The target was a BLUF domain-containing protein from Mucilaginibacter, with the sequence: MEYLVYISTAKKLMGDDELLNLLQTARIKNFAHNVTGMLLYSEGTFIQALEGEKEDLYKIYNAIQLDSRHRNIVLMITGMVEERIFPKWSMAFASVNAGLLKNVEGFLNPANKNVASDNNHTAVIMLKTFAETNKLSLSFN

The starting binder was a nanobody, numbered here sequentially along its chain: QLQLVESGGGLVQAGGSMRLSCAASRNIILDIVGWHRQAPGKQRELVAKILVDVAKYADSVKGRFTISRDNTKNTVYLQMNSLKVEDTAVYYCAADDLDTGDEYWGQGTQVTVSS

Structure prediction before any mutation:
Amino acid sequence: MEYLVYISTAKKLMGDDELLNLLQTARIKNFAHNVTGMLLYSEGTFIQALEGEKEDLYKIYNAIQLDSRHRNIVLMITGMVEERIFPKWSMAFASVNAGLLKNVEGFLNPANKNVASDNNHTAVIMLKTFAETNKLSLSFN
Amino acid sequence: QLQLVESGGGLVQAGGSMRLSCAASRNIILDIVGWHRQAPGKQRELVAKILVDVAKYADSVKGRFTISRDNTKNTVYLQMNSLKVEDTAVYYCAADDLDTGDEYWGQGTQVTVSS
């Protein structure tokens, strides 16, 4: 199966309710298409890893490119993966806002295998680098 | 913390119907909830799963089984129709918490389909 990582810019800063709505909508859509991954947001910037079968993955990615909530979508990497990196999640989301940070804390913990199956995978490293650079793990509790 | 309790299993004749219930200790509409089964000497396999109102099925049960939910009771159902002897297994309810990545399992309920 294939994976991709992209980065994009929100058209305006998003509040917690808007981010929660985005997360719920994305989880349902990705679940319907057997697409898994992780979406992170900080200060108007999105980064997302997605994985799935080629047709399903690019159906989701094409819809993302048309989404009016963001712009300047840059595809950072694509590739092949033998097994899902995020096998138990249709979608995950994190933000500097309190209620959404639990996912990021689990993801950033290298001993936690429940979030990512391969912590050395390029997509995981990119997402962890984004989270650490934006101090997403420092706003918790 | 999430606790799952299955019920509704038992003995049924081939061609018959049965409904399994999975009662949850909290609201599970935003979790992926599924039914798995394990026949004697076989690996556990996914039967059906649901997120919100989107349902998916294994090929072996498609058209015969229906997964559904009652959110006022925090309960997910598996309606099993046109049962076959090969449907005999222990059926487990499972949930994946999409916020934590944690996985939760019930204790299982036996379904036995007699010829």

All structures and binding outcomes described below were computational predictions, and none was measured.

The first step replaced Lys56 in the binder's CDR2 with tyrosine (Lys56Tyr), and predicted binding worsened greatly. The lysine had rested against target Phe31 and Ala32, hydrogen bonding to the Phe31 backbone and to Asn34. A rigid ring probably could not reproduce this arrangement, although the variant could not be placed reliably on the target. The starting design remained the incumbent, the best design so far.

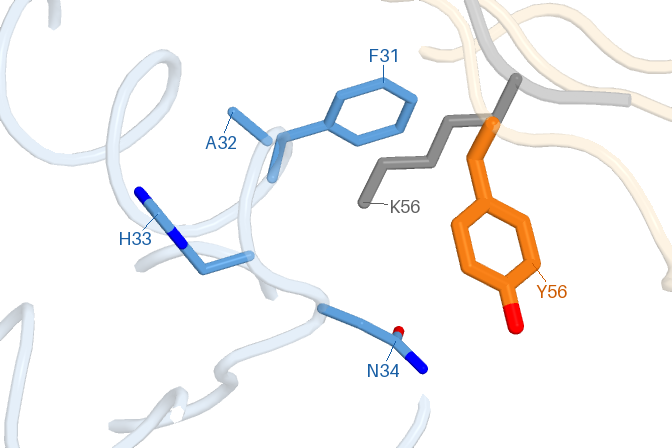
Lys56Tyr is shown with the old side chain in gray, the new one in orange, and target Phe31, Ala32, His33 and Asn34 in blue. The close-ups each come from a single predicted structure, whose polar contacts are dashed; the text goes by what most predictions agree on, which may be fewer bonds.

With Val54Gln, also in CDR2, predicted affinity fell below that of the incumbent. Valine had made nonpolar contact with target Phe31 and Ala32. The position of the glutamine was uncertain, but a longer, polar side chain may have been a poor match for that hydrophobic patch.

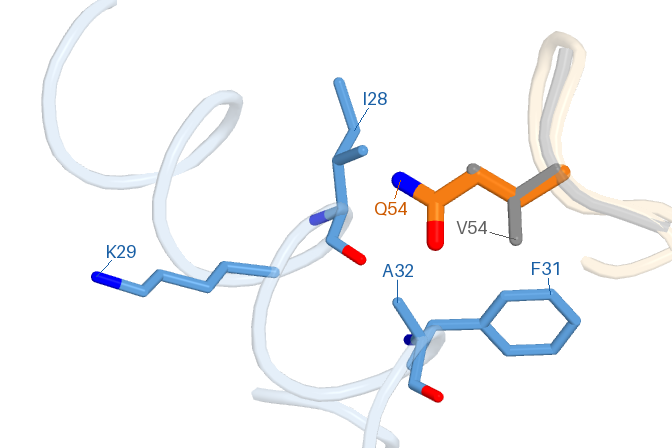
Val54Gln is overlaid on the incumbent's pose beside target Ile28, Lys29, Phe31 and Ala32.

In the Ile32Tyr variant, the modelled interaction was greatly weakened. Ile32 of CDR1 had been another of the binder residues surrounding target Phe31. Tyrosine may have been too large for this shared space, though no dependable model of the complex was available to confirm crowding.

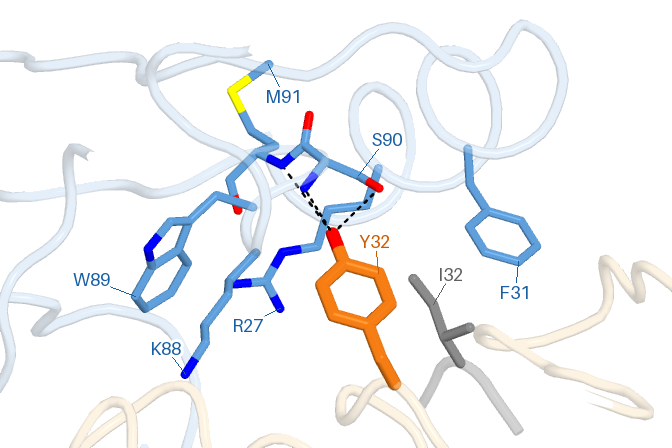
Ile32Tyr is shown with target Arg27, Phe31 and Lys88 to Met91.

Lys56Asp yielded a binder predicted to be far looser than the incumbent. Its binding geometry was unresolved, but aspartate is short and negatively charged, and its side chain cannot donate the hydrogen bonds that lysine had offered near target Phe31 and Asn34. Together with the tyrosine result, this suggested a need for lysine's flexible reach and terminal amine.

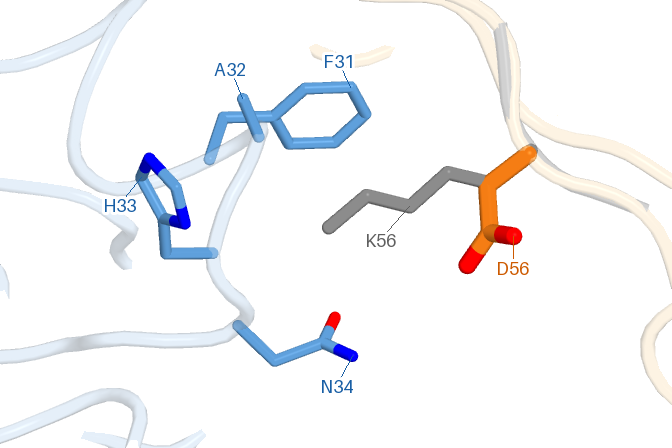
Lys56Asp is overlaid on the incumbent's pose beside target Phe31 to Asn34.

The next step concerned Leu51Phe in CDR2, and computed binding worsened. Leucine had lain against target Arg27 and Phe31, a helical turn apart. Phenylalanine kept the hydrophobic character, so its greater size or flat shape was the likelier difficulty, although its contacts could not be established.

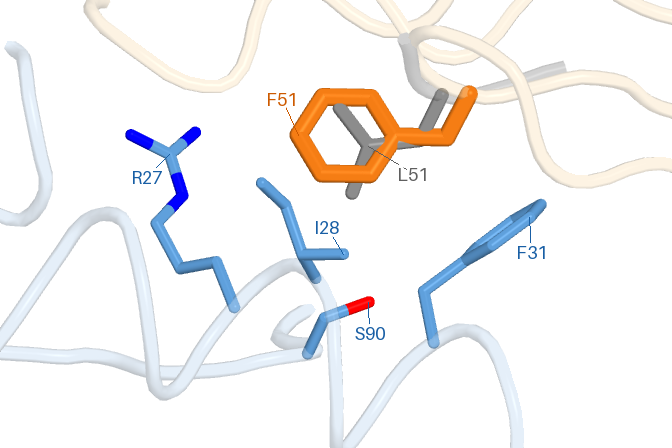
Leu51Phe is shown with target Arg27, Ile28, Phe31 and Ser90.

For Val52Ile, predicted affinity was lower than the incumbent's. This CDR2 valine had met target Ile28 in a simple aliphatic contact. The variant gave no trustworthy bound structure, and the original contact did not explain why one added carbon was unfavorable.

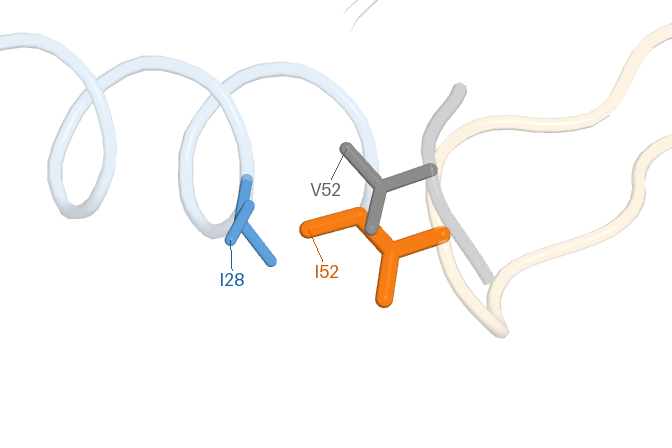
Val52Ile is shown beside target Ile28.

In the Asp99Ser variant, the predicted interaction was much weaker. Asp99 of CDR3 had formed a salt bridge with target Arg27. The new complex was poorly defined, but a neutral hydroxyl cannot balance arginine's positive charge, which plausibly accounted for the loss.

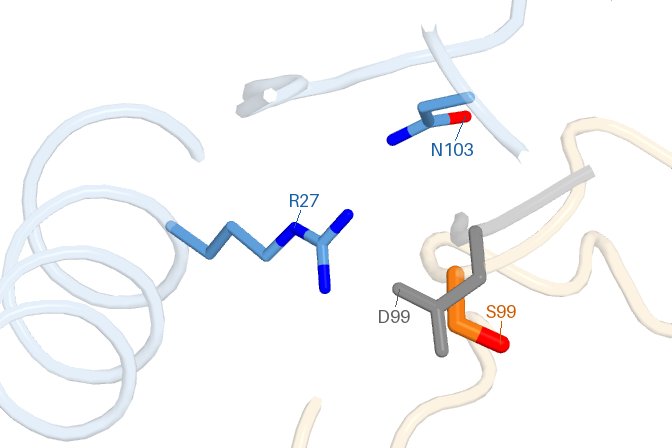
Asp99Ser is overlaid on the incumbent's pose beside target Arg27 and Asn103.

Asp99Asn produced a binder expected to be far looser than the incumbent. It too lacked a reliable placement. Because asparagine retains roughly the size and shape of aspartate, the two replacements together pointed to the negative charge facing target Arg27 as the important property.

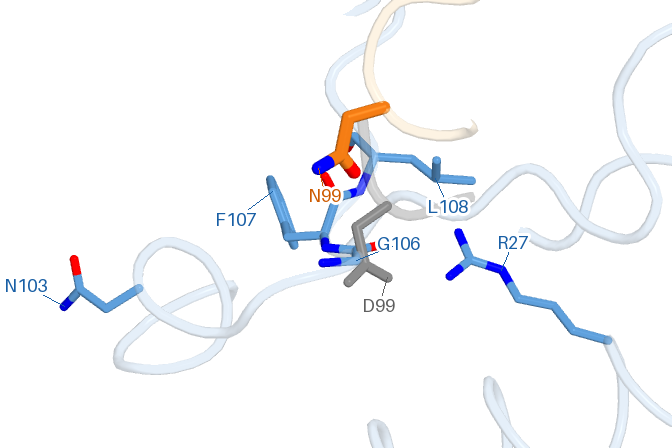
Asp99Asn is shown with target Arg27, Asn103, Gly106, Phe107 and Leu108.

When Leu98Glu was introduced into CDR3, predicted binding worsened. Leu98 had leaned on target Arg27 and hydrogen bonded to it through the binder's backbone. Glutamate might have seemed a natural partner for arginine, but no convincing complex emerged. One possible reason was that a further negative charge was unwelcome beside the binder's Asp99.

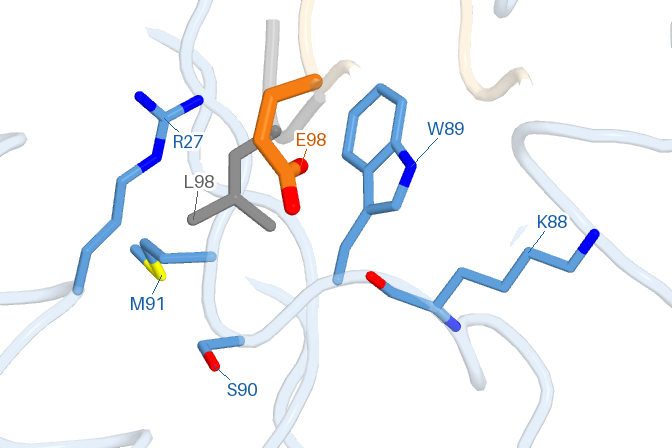
Leu98Glu is overlaid on the incumbent's pose beside target Arg27 and Lys88 to Met91.

With Lys49Tyr in CDR2, computed affinity dropped far below the incumbent's. Lys49 had contacted target Phe31, as lysine's long hydrocarbon stem allows despite its charged tip. The tyrosine could not be located with confidence, and its broad ring may not have fitted where the slender chain had.

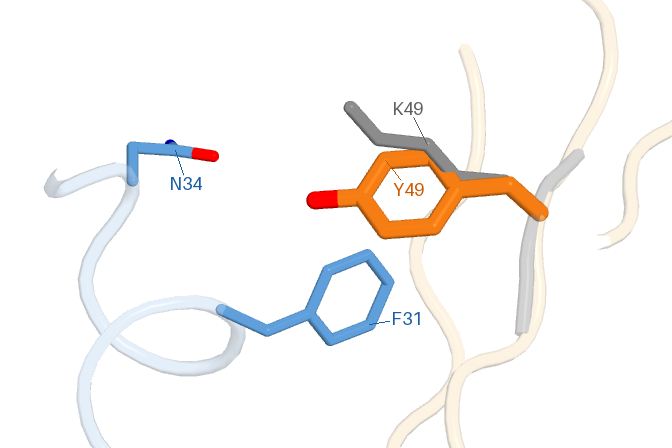
Lys49Tyr is overlaid on the incumbent's pose beside target Phe31 and Asn34.

In the Lys49Val variant, the modelled interaction was weakened, though less severely than with tyrosine. The bound arrangement was again uncertain, but a short, branched side chain may have failed to reach target Phe31. Loss of the positive charge could also have contributed in both cases. The starting design was still the incumbent.

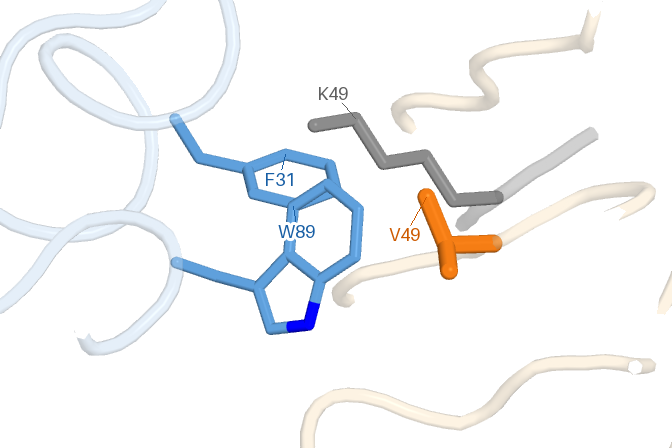
Lys49Val is shown with target Phe31 and Trp89.

Leu30Tyr, applied to CDR1, yielded a binder predicted to be tighter, which became the incumbent. Leucine had sat against target Gln24, and tyrosine kept the same partner. The ring may have offered a broader surface to the glutamine, but the contacts alone did not explain the gain.

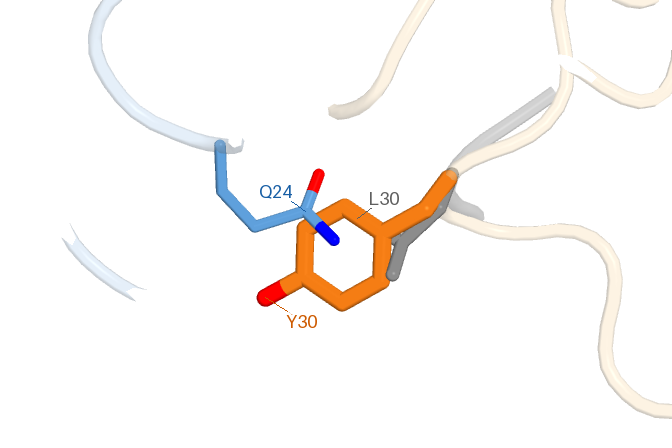
Leu30Tyr is shown beside target Gln24.

The following step added Leu98Gln to the design carrying Tyr30, and predicted binding improved. In that incumbent, Leu98 had lain against target Arg27, with its backbone hydrogen bonded to target Arg27 and Asn103. Glutamine lost the Asn103 bond but preserved the Arg27 contacts, and it formed hydrogen bonds to the backbone of Lys88 and Ser90 in a target loop. Its neutral amide can donate hydrogen bonds, unlike leucine's side chain or glutamate's carboxylate. This could explain the contrast with Leu98Glu, although that replacement had been tested before Tyr30 was present. Gln98 was carried forward.

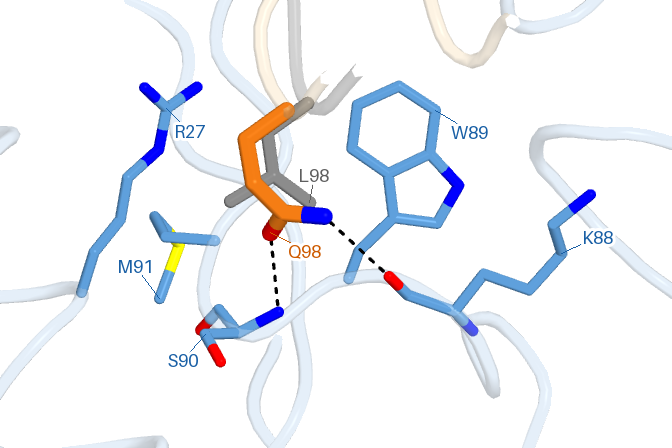
Leu98Gln is shown with target Arg27, Lys88, Trp89, Ser90 and Met91.

For Tyr30Asp, predicted affinity diminished relative to the new incumbent. Whereas tyrosine had rested against target Gln24, aspartate only grazed it. The small, charged side chain probably supplied too little surface to maintain the contact.

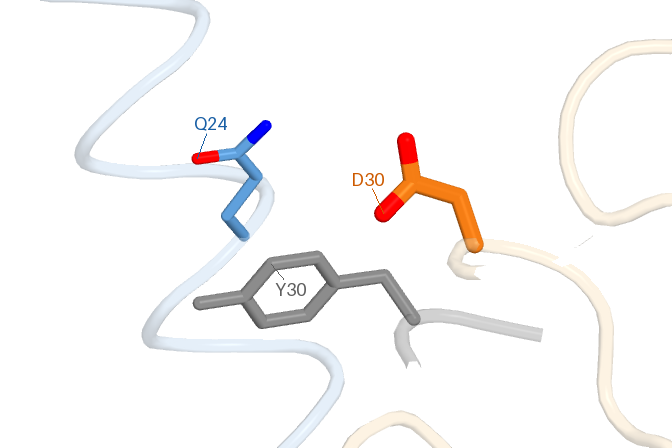
Tyr30Asp is shown beside target Gln24.

In the Tyr30Leu variant, which restored the original residue, the computed interaction was weakened. Leucine now made only marginal contact with target Gln24. Tyrosine's advantage therefore persisted alongside Gln98, consistent with the larger ring reaching the target more effectively, and Tyr30 was kept.

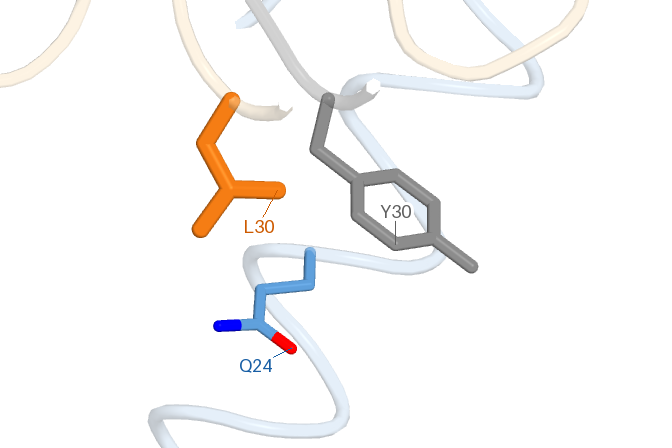
Tyr30Leu is shown beside target Gln24.

Lys49Trp gave a binder predicted to be far looser than the incumbent. Lysine had still been in contact with target Phe31, while the tryptophan variant had no well-defined binding mode. Both aromatic replacements had thus incurred large penalties and valine a lesser one, suggesting that bulk was especially hard to accommodate here.

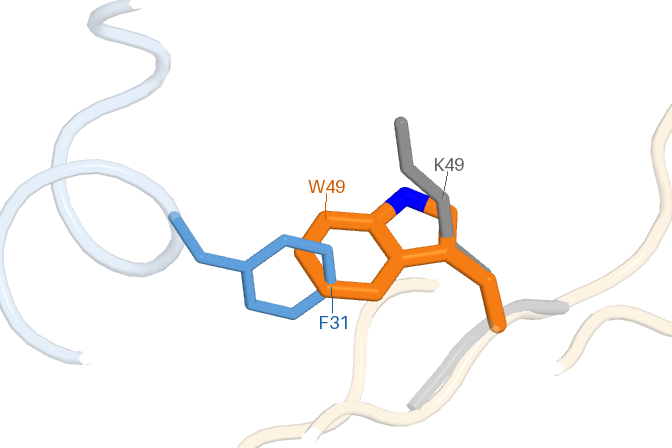
Lys49Trp is overlaid on the incumbent's pose beside target Phe31.

When Asp96Phe was introduced into CDR3, predicted binding improved, and the variant became the incumbent. Aspartate had made no consistent contact with the target, whereas phenylalanine settled against target Lys88 and Trp89. The lysine's hydrocarbon stem and the tryptophan's indole probably gave the ring a suitable nonpolar surface. Hydrogen bonds to the target backbone also shifted elsewhere: binder Lys56 exchanged Phe31 for Ala32, and binder Gln98 exchanged Lys88 for Met91. The gain may therefore have reflected these adjustments as well as the new packing.

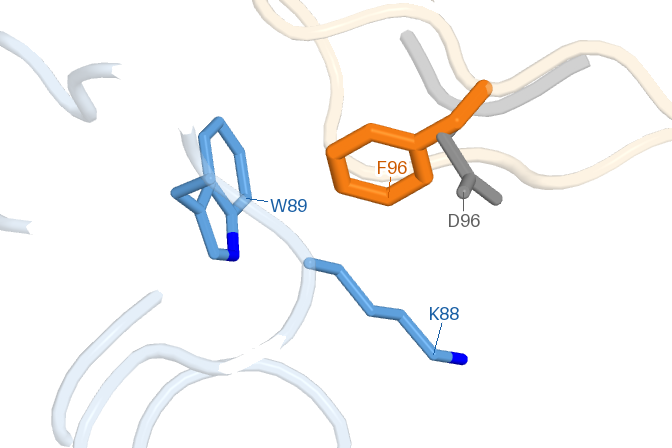
Asp96Phe is shown with target Lys88 and Trp89.

The best design overall combined Leu30Tyr, Asp96Phe and Leu98Gln. It was predicted to bind far better than the starting nanobody, and its interface was modelled with confidence. Its sequence was: QLQLVESGGGLVQAGGSMRLSCAASRNIIYDIVGWHRQAPGKQRELVAKILVDVAKYADSVKGRFTISRDNTKNTVYLQMNSLKVEDTAVYYCAAFDQDTGDEYWGQGTQVTVSS

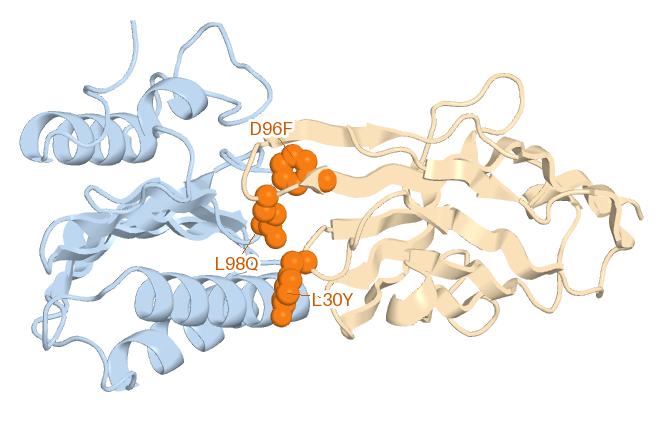
The final complex is shown with the target in pale blue, the binder in pale orange, and the side chains that differ from the start as orange spheres.

Taken together, the predictions favored a binder that fitted closely around the target helix bearing Arg27 and Phe31 while also engaging the loop from Lys88 to Met91. On the helix, target Phe31 was best surrounded by the binder's aliphatic Ile32, Leu51 and Val54 and its flexible Lys49 and Lys56, the latter also hydrogen bonding to the target backbone. A compact valine was preferred at binder position 52, facing target Ile28, and tyrosine at position 30, facing target Gln24. Target Arg27 called for a negative charge at position 99. At the loop, the models favored an aromatic ring at position 96 and a neutral hydrogen bond donor at position 98, alongside a salt bridge from binder Glu103 to target Lys88 whose contribution was not tested.

The predictions disfavored aromatic replacements around target Phe31, shorter residues in place of either lysine, enlargement of the valines at positions 52 and 54, neutral residues at position 99, and acidic residues at positions 30 and 98. The computed gains came from leaving the cluster around Phe31 intact and improving the contacts beyond it.